# Mutating a nanobody against a bacterial ferredoxin

The target, a bacterial ferredoxin: MPEHPNKHIRAAIAYALDHGWTVRRAGPRAHTWGRLYCALRDRTGCARAVYSTPKNPEDHAKDIRRAVDRCPHHLL

The starting nanobody, numbered sequentially along its chain: DVQLQESGGGLVQAGGSLRLSCAASGSLSGFRITGWWRQAPGKEREFVARIKRGRDPGLADSVKGRFTISIDSAENTLALQMNRLKPEDTAVYYCFAITDDLYWGQGTQVTVSS

Computed backbone of the complex, before any changes:
């Protein structure tokens, strides 16, 4: 199961998973790496795209963590 | 695939107790997180309690001290012990399990009368 190539983004994904989010990898031809979905996984729940090669990977990782922290569907 | 089925719901007087069980078709030992949500009529689903693999349980503030969550690995079941029940605990209770994906049970009704 291939991990994200960037260490900061890998850590942010791990943080999301520990908070009950799930990940869906993009297909082999997609420009994104995948998507993260919060614990209330439906169209009304939180979701965040994860890019393969973002312009600023550390900022992208911070955005992921922030989305997890601000999500009202916490599993504590 | 994980299939989840809740049982143990029912009608109980305020101050009473109920024990909910959630049977899983797949091994709960492979889950990252498992727990309970509830939904009262006309309201959003509300987190109740969860267990993370290898971690202490987490409970919502509204149920701390009254509810206890546990796993019986031999029976492959998740349990929710509910004590000192209040009318505001009335809801459909859903068990959930998170592996690579999220699975929900169909729910069991808990009704607490005053």
């Amino acid at each position: 199961m291939p991990e994200h190539p960037n260490k900061h983004i890998r850590a942010a994904i791990a943080y999301a998973l520990d908070h009950g989010w799930t990940v869906r990898r993009a297909g082999p031809r997609a420009h994104t790496w995948g998507r993260l979905y919060c614990a209330l996984r439906d169209r009304t729940g939180c979701a965040r795209a994860v890019y393969s090669t973002p312009k600023n990977p550390e900022d992208h990782a911070k955005d992921i963590r922030r989305a997890v922290d601000r999500c009202p569907h916490h599993l504590l | 695939d994980v299939q989840l089925q809740e049982s143990g719901g029912g009608l109980v007087q305020a101050g009473g107790s109920l024990r909910l069980s959630c049977a899983a078709s797949g091994s709960l030992s492979g889950f990252r997180i498992t727990g309970w949500w509830r939904q009262a009529p006309g309201k959003e689903r509300e987190f109740v309690a969860r267990i993370k693999r290898g971690r202490d349980p987490g409970l919502a503030d509204s149920v701390k001290g009254r509810f206890t969550i546990s796993i019986d690995s031999a029976e492959n079941t998740l349990a929710l012990q509910m004590n000192r029940l209040k009318p505001e605990d009335t809801a459909v209770y859903y068990c959930f399990a998170i592996t690579d994906d999220l699975y929900w049970g169909q729910g069991t009704q808990v009704t607490v009368s005053s």

All structures and binding outcomes here came from computed predictions of the interface, not from measurements.

## Ile33Arg

Ile33Arg replaced a CDR1 side chain that rested against the target's Leu75. Predicted affinity fell, and the starting nanobody remained the working design. The mutant could not be placed reliably on the target, but a charged group was probably a poor neighbour for leucine.

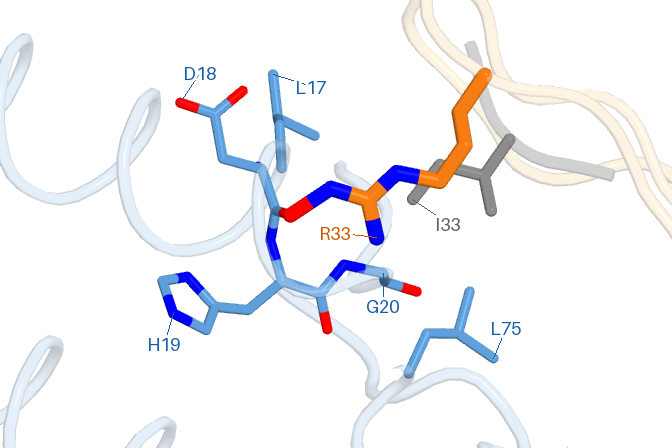
Ile33Arg, with the old side chain gray, the new one orange, and target residues including Asp18 and Leu75 blue. Throughout, dashed lines are the polar contacts of just the one model drawn; some don't hold up in repeat predictions, and the text doesn't count them.

## Asp100Ser

In CDR3, Asp100Ser shortened a residue that only grazed the target's Thr22 and Val23. The mutant came out behind in the prediction and was dropped. Its binding mode was uncertain, and aspartate's faint contacts did not explain the loss.

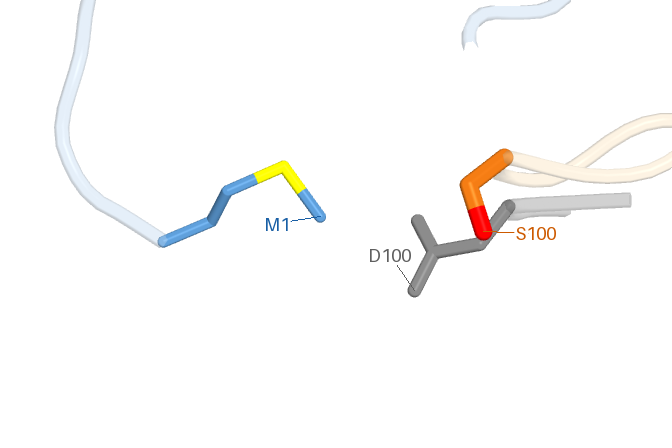
Asp100Ser, shown with the target's Met1.

## Arg32Thr

Arg32Thr removed a CDR1 arginine that lay against the target's Leu17 and hydrogen-bonded to the backbone of Leu17 and Trp21. The mutation was predicted to impair binding and was not kept. No dependable structure emerged, though threonine was probably too short to reach those backbone groups.

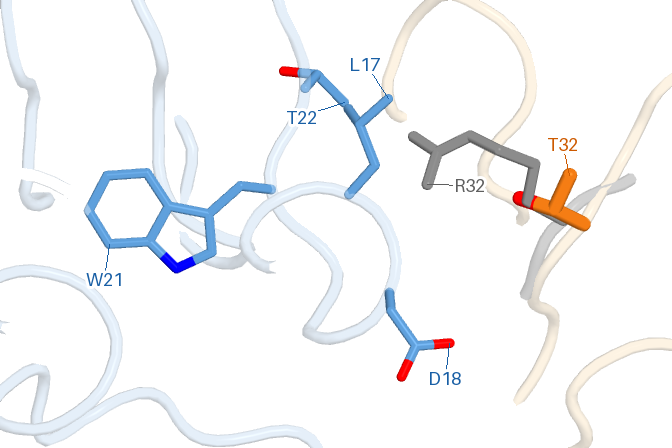
Arg32Thr laid onto the working design's pose, near target Leu17 and Trp21.

## Ile98Leu/Leu102Ile

Ile98Leu/Leu102Ile exchanged isomers in CDR3, where Ile98 touched the target's Gly20 and Leu102 its Ala39. The predicted effect was negative, so both were discarded. The mutant's placement was unclear. With size and hydrophobicity preserved, branching may have mattered at either position or both.

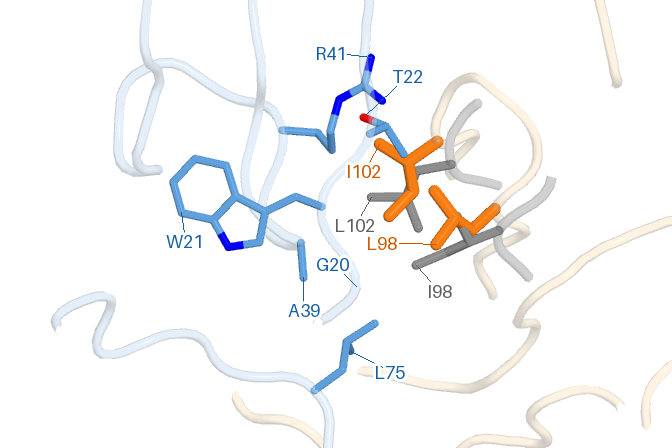
Ile98Leu/Leu102Ile among target residues including Gly20, Ala39 and Arg41.

## Ile33Phe

Ile33Phe put an aromatic ring in place of the CDR1 isoleucine beside the target's Leu75. Predicted affinity rose, and this mutant became the working design. Phe33 kept the Leu75 contact and also reached target Asp18, His19 and Gly20. The broader nonpolar side chain apparently bridged the end of a helix and the target's C-terminal tail.

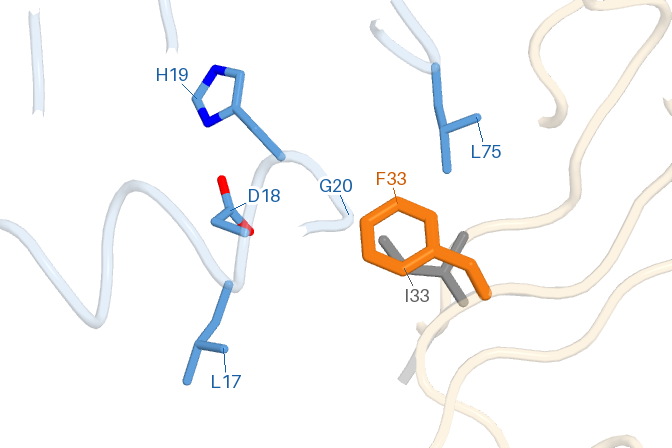
Ile33Phe with target Leu17, Asp18, His19, Gly20 and Leu75.

## Lys52Arg

Lys52Arg altered a CDR2 lysine that held the target's Asp18 through a salt bridge and a hydrogen bond to its backbone. Predicted affinity fell sharply, and lysine stayed. The complex could not be modelled with confidence. Since the charge was unchanged, the site may have needed lysine's compact amino group rather than a wide, flat guanidinium.

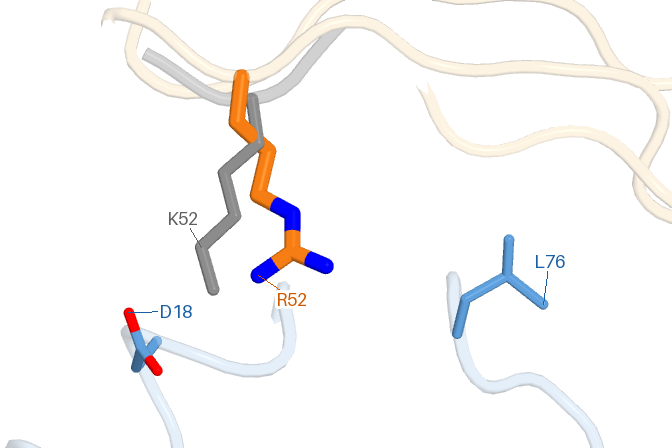
Lys52Arg superimposed on the working design's pose, with target Asp18 and Leu76.

## Leu102Thr

Leu102Thr introduced a smaller, polar residue in CDR3, where leucine now leaned on the target's Arg41. The mutation was expected to enhance affinity and joined the working design. Thr102 touched target Ala39 and hydrogen-bonded to its backbone, while the binder's Ile98 also gained contact with Ala39. Threonine probably suited this loop by pairing a hydroxyl with modest bulk.

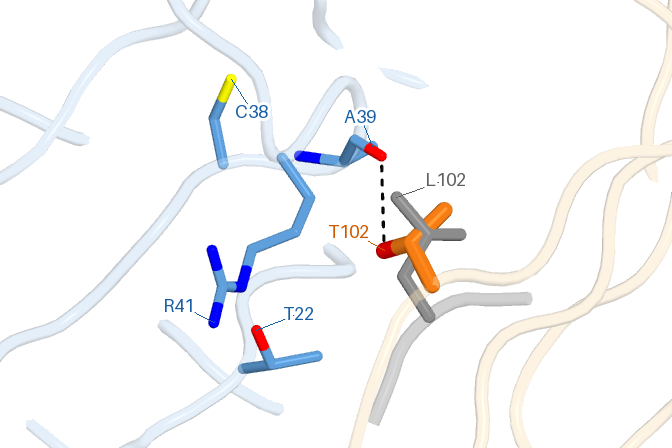
Leu102Thr beside target Thr22, Cys38, Ala39 and Arg41.

## Ile98Tyr

Ile98Tyr enlarged the CDR3 residue lying against the target's Gly20 and Ala39. This mutant came out far behind in the prediction and was set aside. It gave no trustworthy contacts, but a phenol ring may have been too large for a spot so close to the target's backbone.

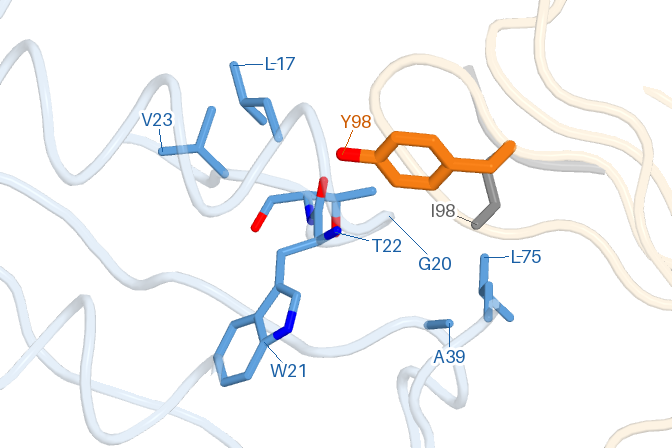
Ile98Tyr overlaid on the working design's pose, with target residues including Gly20 and Ala39.

## Phe33Asn

Phe33Asn traded the CDR1 ring touching target Asp18, His19, Gly20 and Leu75 for a small amide. The predicted effect was strongly negative, and phenylalanine was retained. Although no reliable arrangement was found, the result fitted the idea that position 33 needed a broad hydrophobic surface.

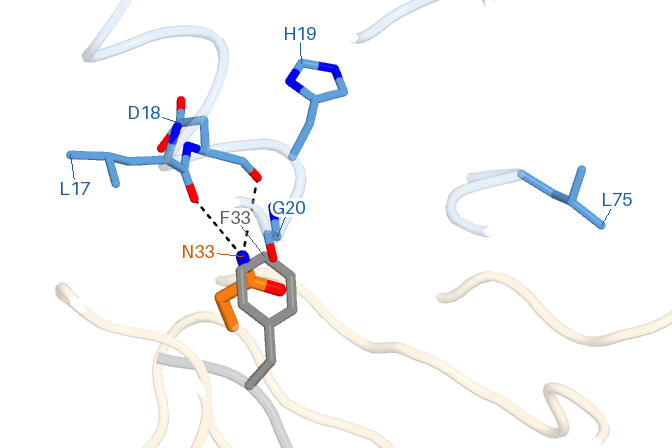
Phe33Asn with target Leu17 through Gly20 and Leu75.

## Phe31Met/Gly58Ala

Phe31Met/Gly58Ala changed one residue in CDR1 and one in CDR2, neither in consistent contact with the target. The pair was predicted to improve binding, and both were carried forward. Met31 still had no stable partner, whereas Ala58 met the target's Leu76. The added methyl may have helped, but neither mutation was tested alone.

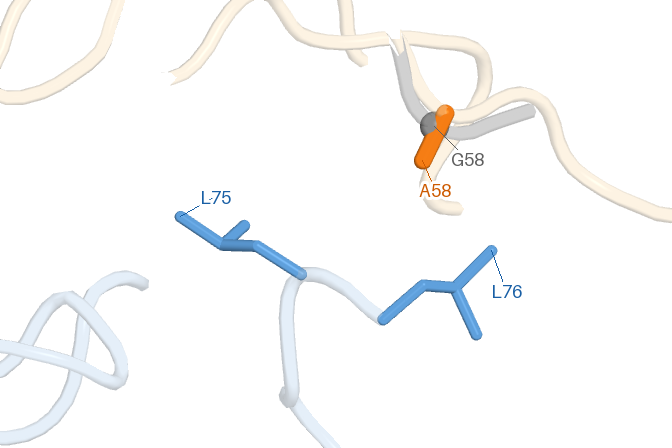
Gly58Ala next to target Leu75 and Leu76.

## Arg50Val

Arg50Val replaced a CDR2 arginine that pressed against target Leu75 and hydrogen-bonded to the backbone of Leu75 and Leu76. Predicted affinity fell, leaving the working design unchanged. Valine still touched Leu75 but lost the hydrogen bonds, suggesting that nonpolar contact alone held the tail less well.

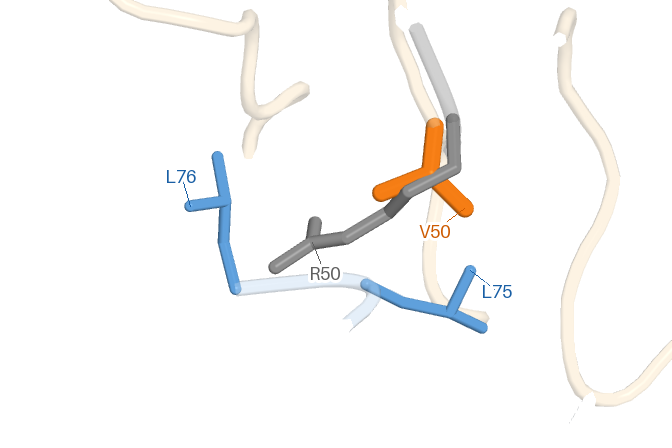
Arg50Val with target Leu75 and Leu76.

## Thr99Ser/Asp100Asn

Thr99Ser/Asp100Asn made two conservative changes in CDR3. Thr99 brushed the target's Thr22, and Asp100 now used its own backbone to hydrogen-bond to target Arg24. Predicted affinity was about the same, and the pair was not adopted. Ser99 still brushed Thr22, while Asn100 lost the bond and only skimmed target Thr22 and Val23. That bond perhaps contributed little.

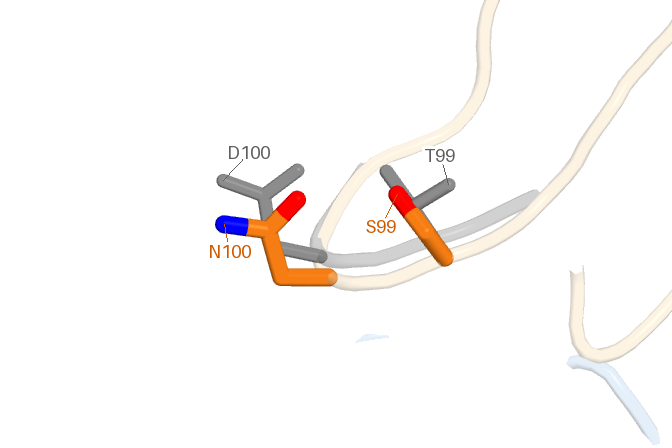
Thr99Ser/Asp100Asn, with no target residue close enough to draw.

## Pro57Ile/Thr99Tyr

Pro57Ile/Thr99Tyr replaced a CDR2 proline with no lasting target contact and the CDR3 threonine that grazed target Thr22. The mutant came out ahead in the prediction and became the working design. Ile57 found no partner, Tyr99 only grazed Thr22, and the binder's Ala58 loosened from target Leu76. These contacts did not account for the gain.

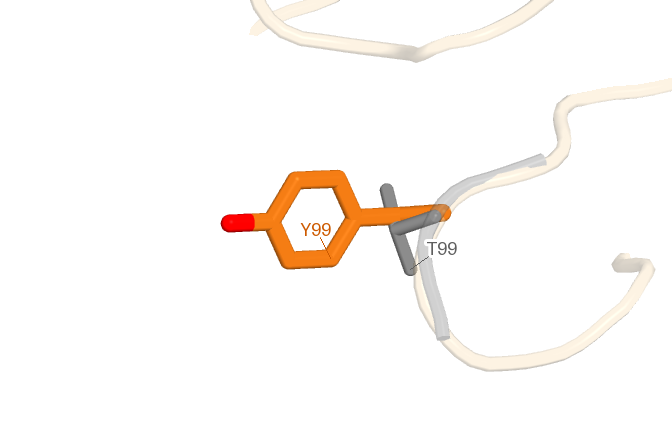
Thr99Tyr, with no target residue within drawing distance.

## Arg50Tyr

Arg50Tyr substituted a ring for the CDR2 arginine bonded to the backbone of target Leu75 and Leu76. It was expected to reduce affinity and was not kept. Tyr50 touched both leucines without hydrogen-bonding to them. In the framework, Arg45 gained a salt bridge to target Asp42, and Phe47 reached target His74. However, the binder's Phe33 lost target His19, and its Trp37 lost target Leu40 and His73. As with valine, the missing hydrogen bonds were a likely cause.

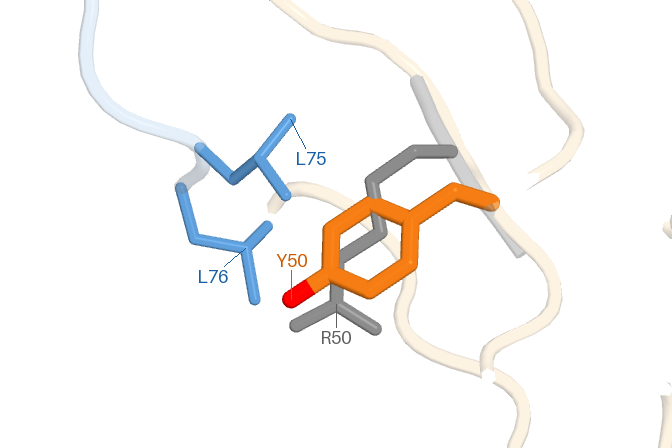
Arg50Tyr beside target Leu75 and Leu76.

## Lys52Tyr/Ala58Leu

Within CDR2, Lys52Tyr/Ala58Leu changed the lysine paired with target Asp18 and the alanine lightly touching target Leu75 and Leu76. Predicted affinity fell steeply, and neither mutation survived. The mutant had no well-defined placement. Loss of the salt bridge was a plausible reason, though leucine's bulk could also have contributed.

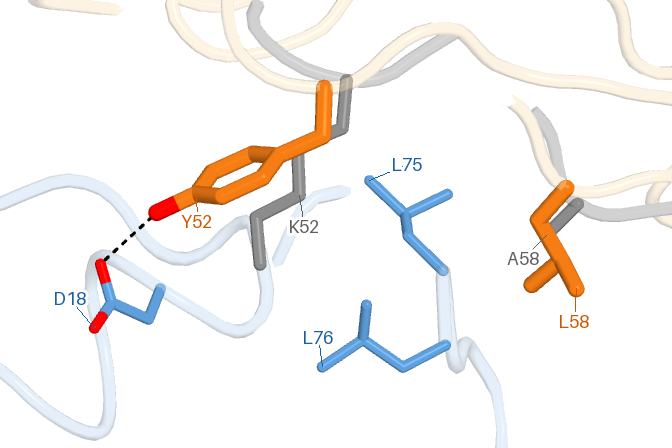
Lys52Tyr/Ala58Leu with target Asp18, Leu75 and Leu76.

## Asp56Ser

Asp56Ser removed a negative charge from a CDR2 position with no persistent target contact. The predicted effect was essentially neutral, so the working design kept aspartate. Serine did not engage the target either, suggesting that this position lay outside the interface.

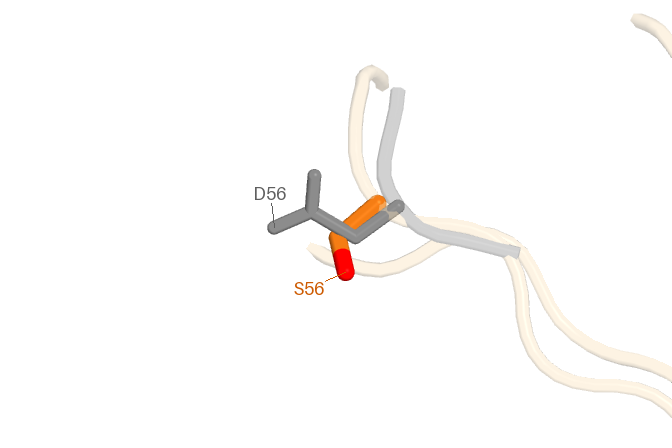
Asp56Ser, with no target residue near enough to show.

## Phe33Lys/Arg50Asp

Phe33Lys/Arg50Asp replaced the CDR1 ring spanning target Asp18 to Gly20 and Leu75, along with the CDR2 arginine bonded to the target's tail. The pair was predicted to impair binding severely and was discarded. No reliable complex resulted. Lysine probably offered too little nonpolar surface, and aspartate could not donate arginine's hydrogen bonds, but their effects were not separated.

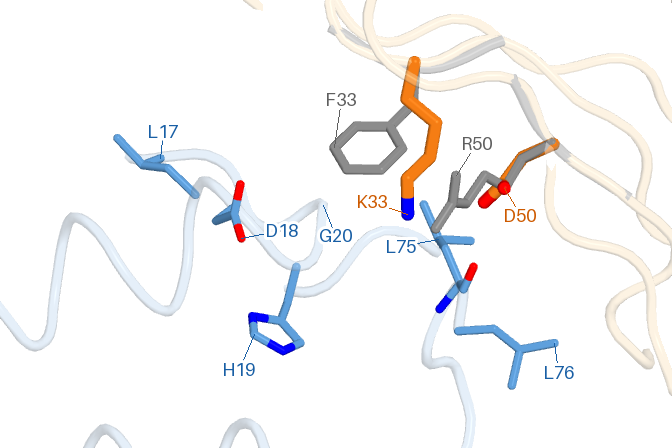
Phe33Lys/Arg50Asp laid onto the working design's pose, with target Leu17 through Gly20, Leu75 and Leu76.

## Phe33Asn/Asp101Phe

Phe33Asn/Asp101Phe changed the same bridging ring and a CDR3 aspartate that formed a salt bridge with target Arg41. The mutant finished far behind in the prediction and was dropped. Its contacts were uncertain. Because Phe33Asn had already caused a large predicted loss alone, the result said little about Asp101.

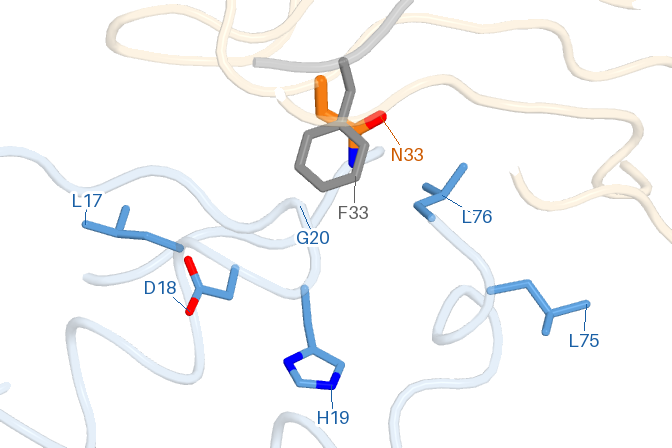
Phe33Asn among target residues including Asp18, Gly20, Leu75 and Leu76.

## Ala58Phe/Thr102Trp

Ala58Phe/Thr102Trp added two large aromatics. In CDR2, Ala58 skimmed target Leu75 and Leu76, while in CDR3, Thr102 touched target Ala39 and Arg41 and bonded to the Ala39 backbone. Predicted affinity fell greatly, and the working design stood.

Phe58 contacted target Leu76, and Trp102 kept threonine's interactions while adding target Leu75. Elsewhere, the binder's Trp37, Phe47 and Ile98 lost target Leu40, Leu76 and Ala39, respectively. One or both rings may have won local contacts by disturbing the wider fit.

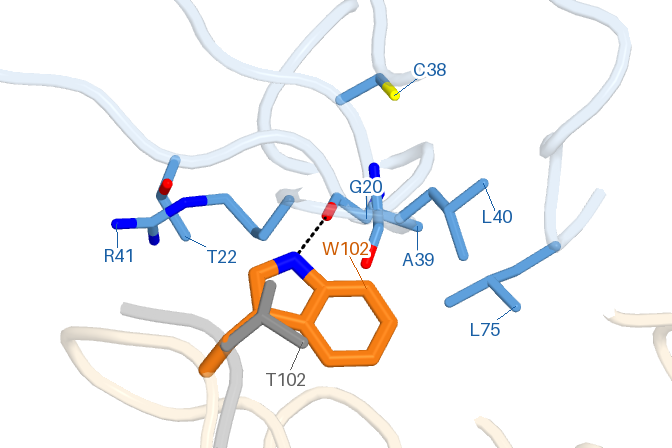
Thr102Trp with target residues including Ala39, Leu40, Arg41 and Leu75.

## The final design

The best design overall carried Phe31Met/Ile33Phe/Pro57Ile/Gly58Ala/Thr99Tyr/Leu102Thr. It came out far ahead of the starting nanobody in the prediction, and its interface was modelled with moderate confidence.

Final sequence: DVQLQESGGGLVQAGGSLRLSCAASGSLSGMRFTGWWRQAPGKEREFVARIKRGRDIALADSVKGRFTISIDSAENTLALQMNRLKPEDTAVYYCFAIYDDTYWGQGTQVTVSS

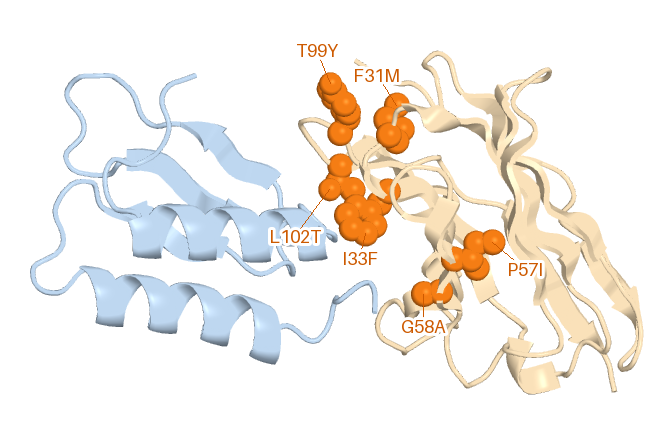
The final complex, with the target pale blue, the binder pale orange, and side chains that differ from the start as orange spheres.

## What the predictions favored

The predictions favored a hydrophobic surround for the target's Leu75, built from the binder's Phe33, Trp37, Phe47 and Phe96. Of these, only position 33 was varied. There, a nonpolar ring that also reached target Asp18 to Gly20 outperformed isoleucine, while polar or charged replacements fared poorly.

Around this patch, the preferred polar anchors were Arg32 for the backbone of target Leu17 and Trp21, Arg50 for the backbone of target Leu75 and Leu76, and Lys52 for target Asp18. Near target Ala39, the predictions favored aliphatic Ile98 and small, hydrogen-bonding Thr102. The final model also paired the binder's Arg53, Asp101 and Trp104 with target Asp18, Arg41 and Leu40, respectively, though no mutant isolated their contributions.

Binder positions 31, 56, 57 and 99 tolerated the changes tried. The predictions argued against shortening Arg32, giving up Arg50's hydrogen bonds, replacing Lys52 even with arginine, and placing tyrosine at 98 or serine at 100. Bulky residues at 58 and 102 also looked unfavorable, although that evidence came only from double mutants.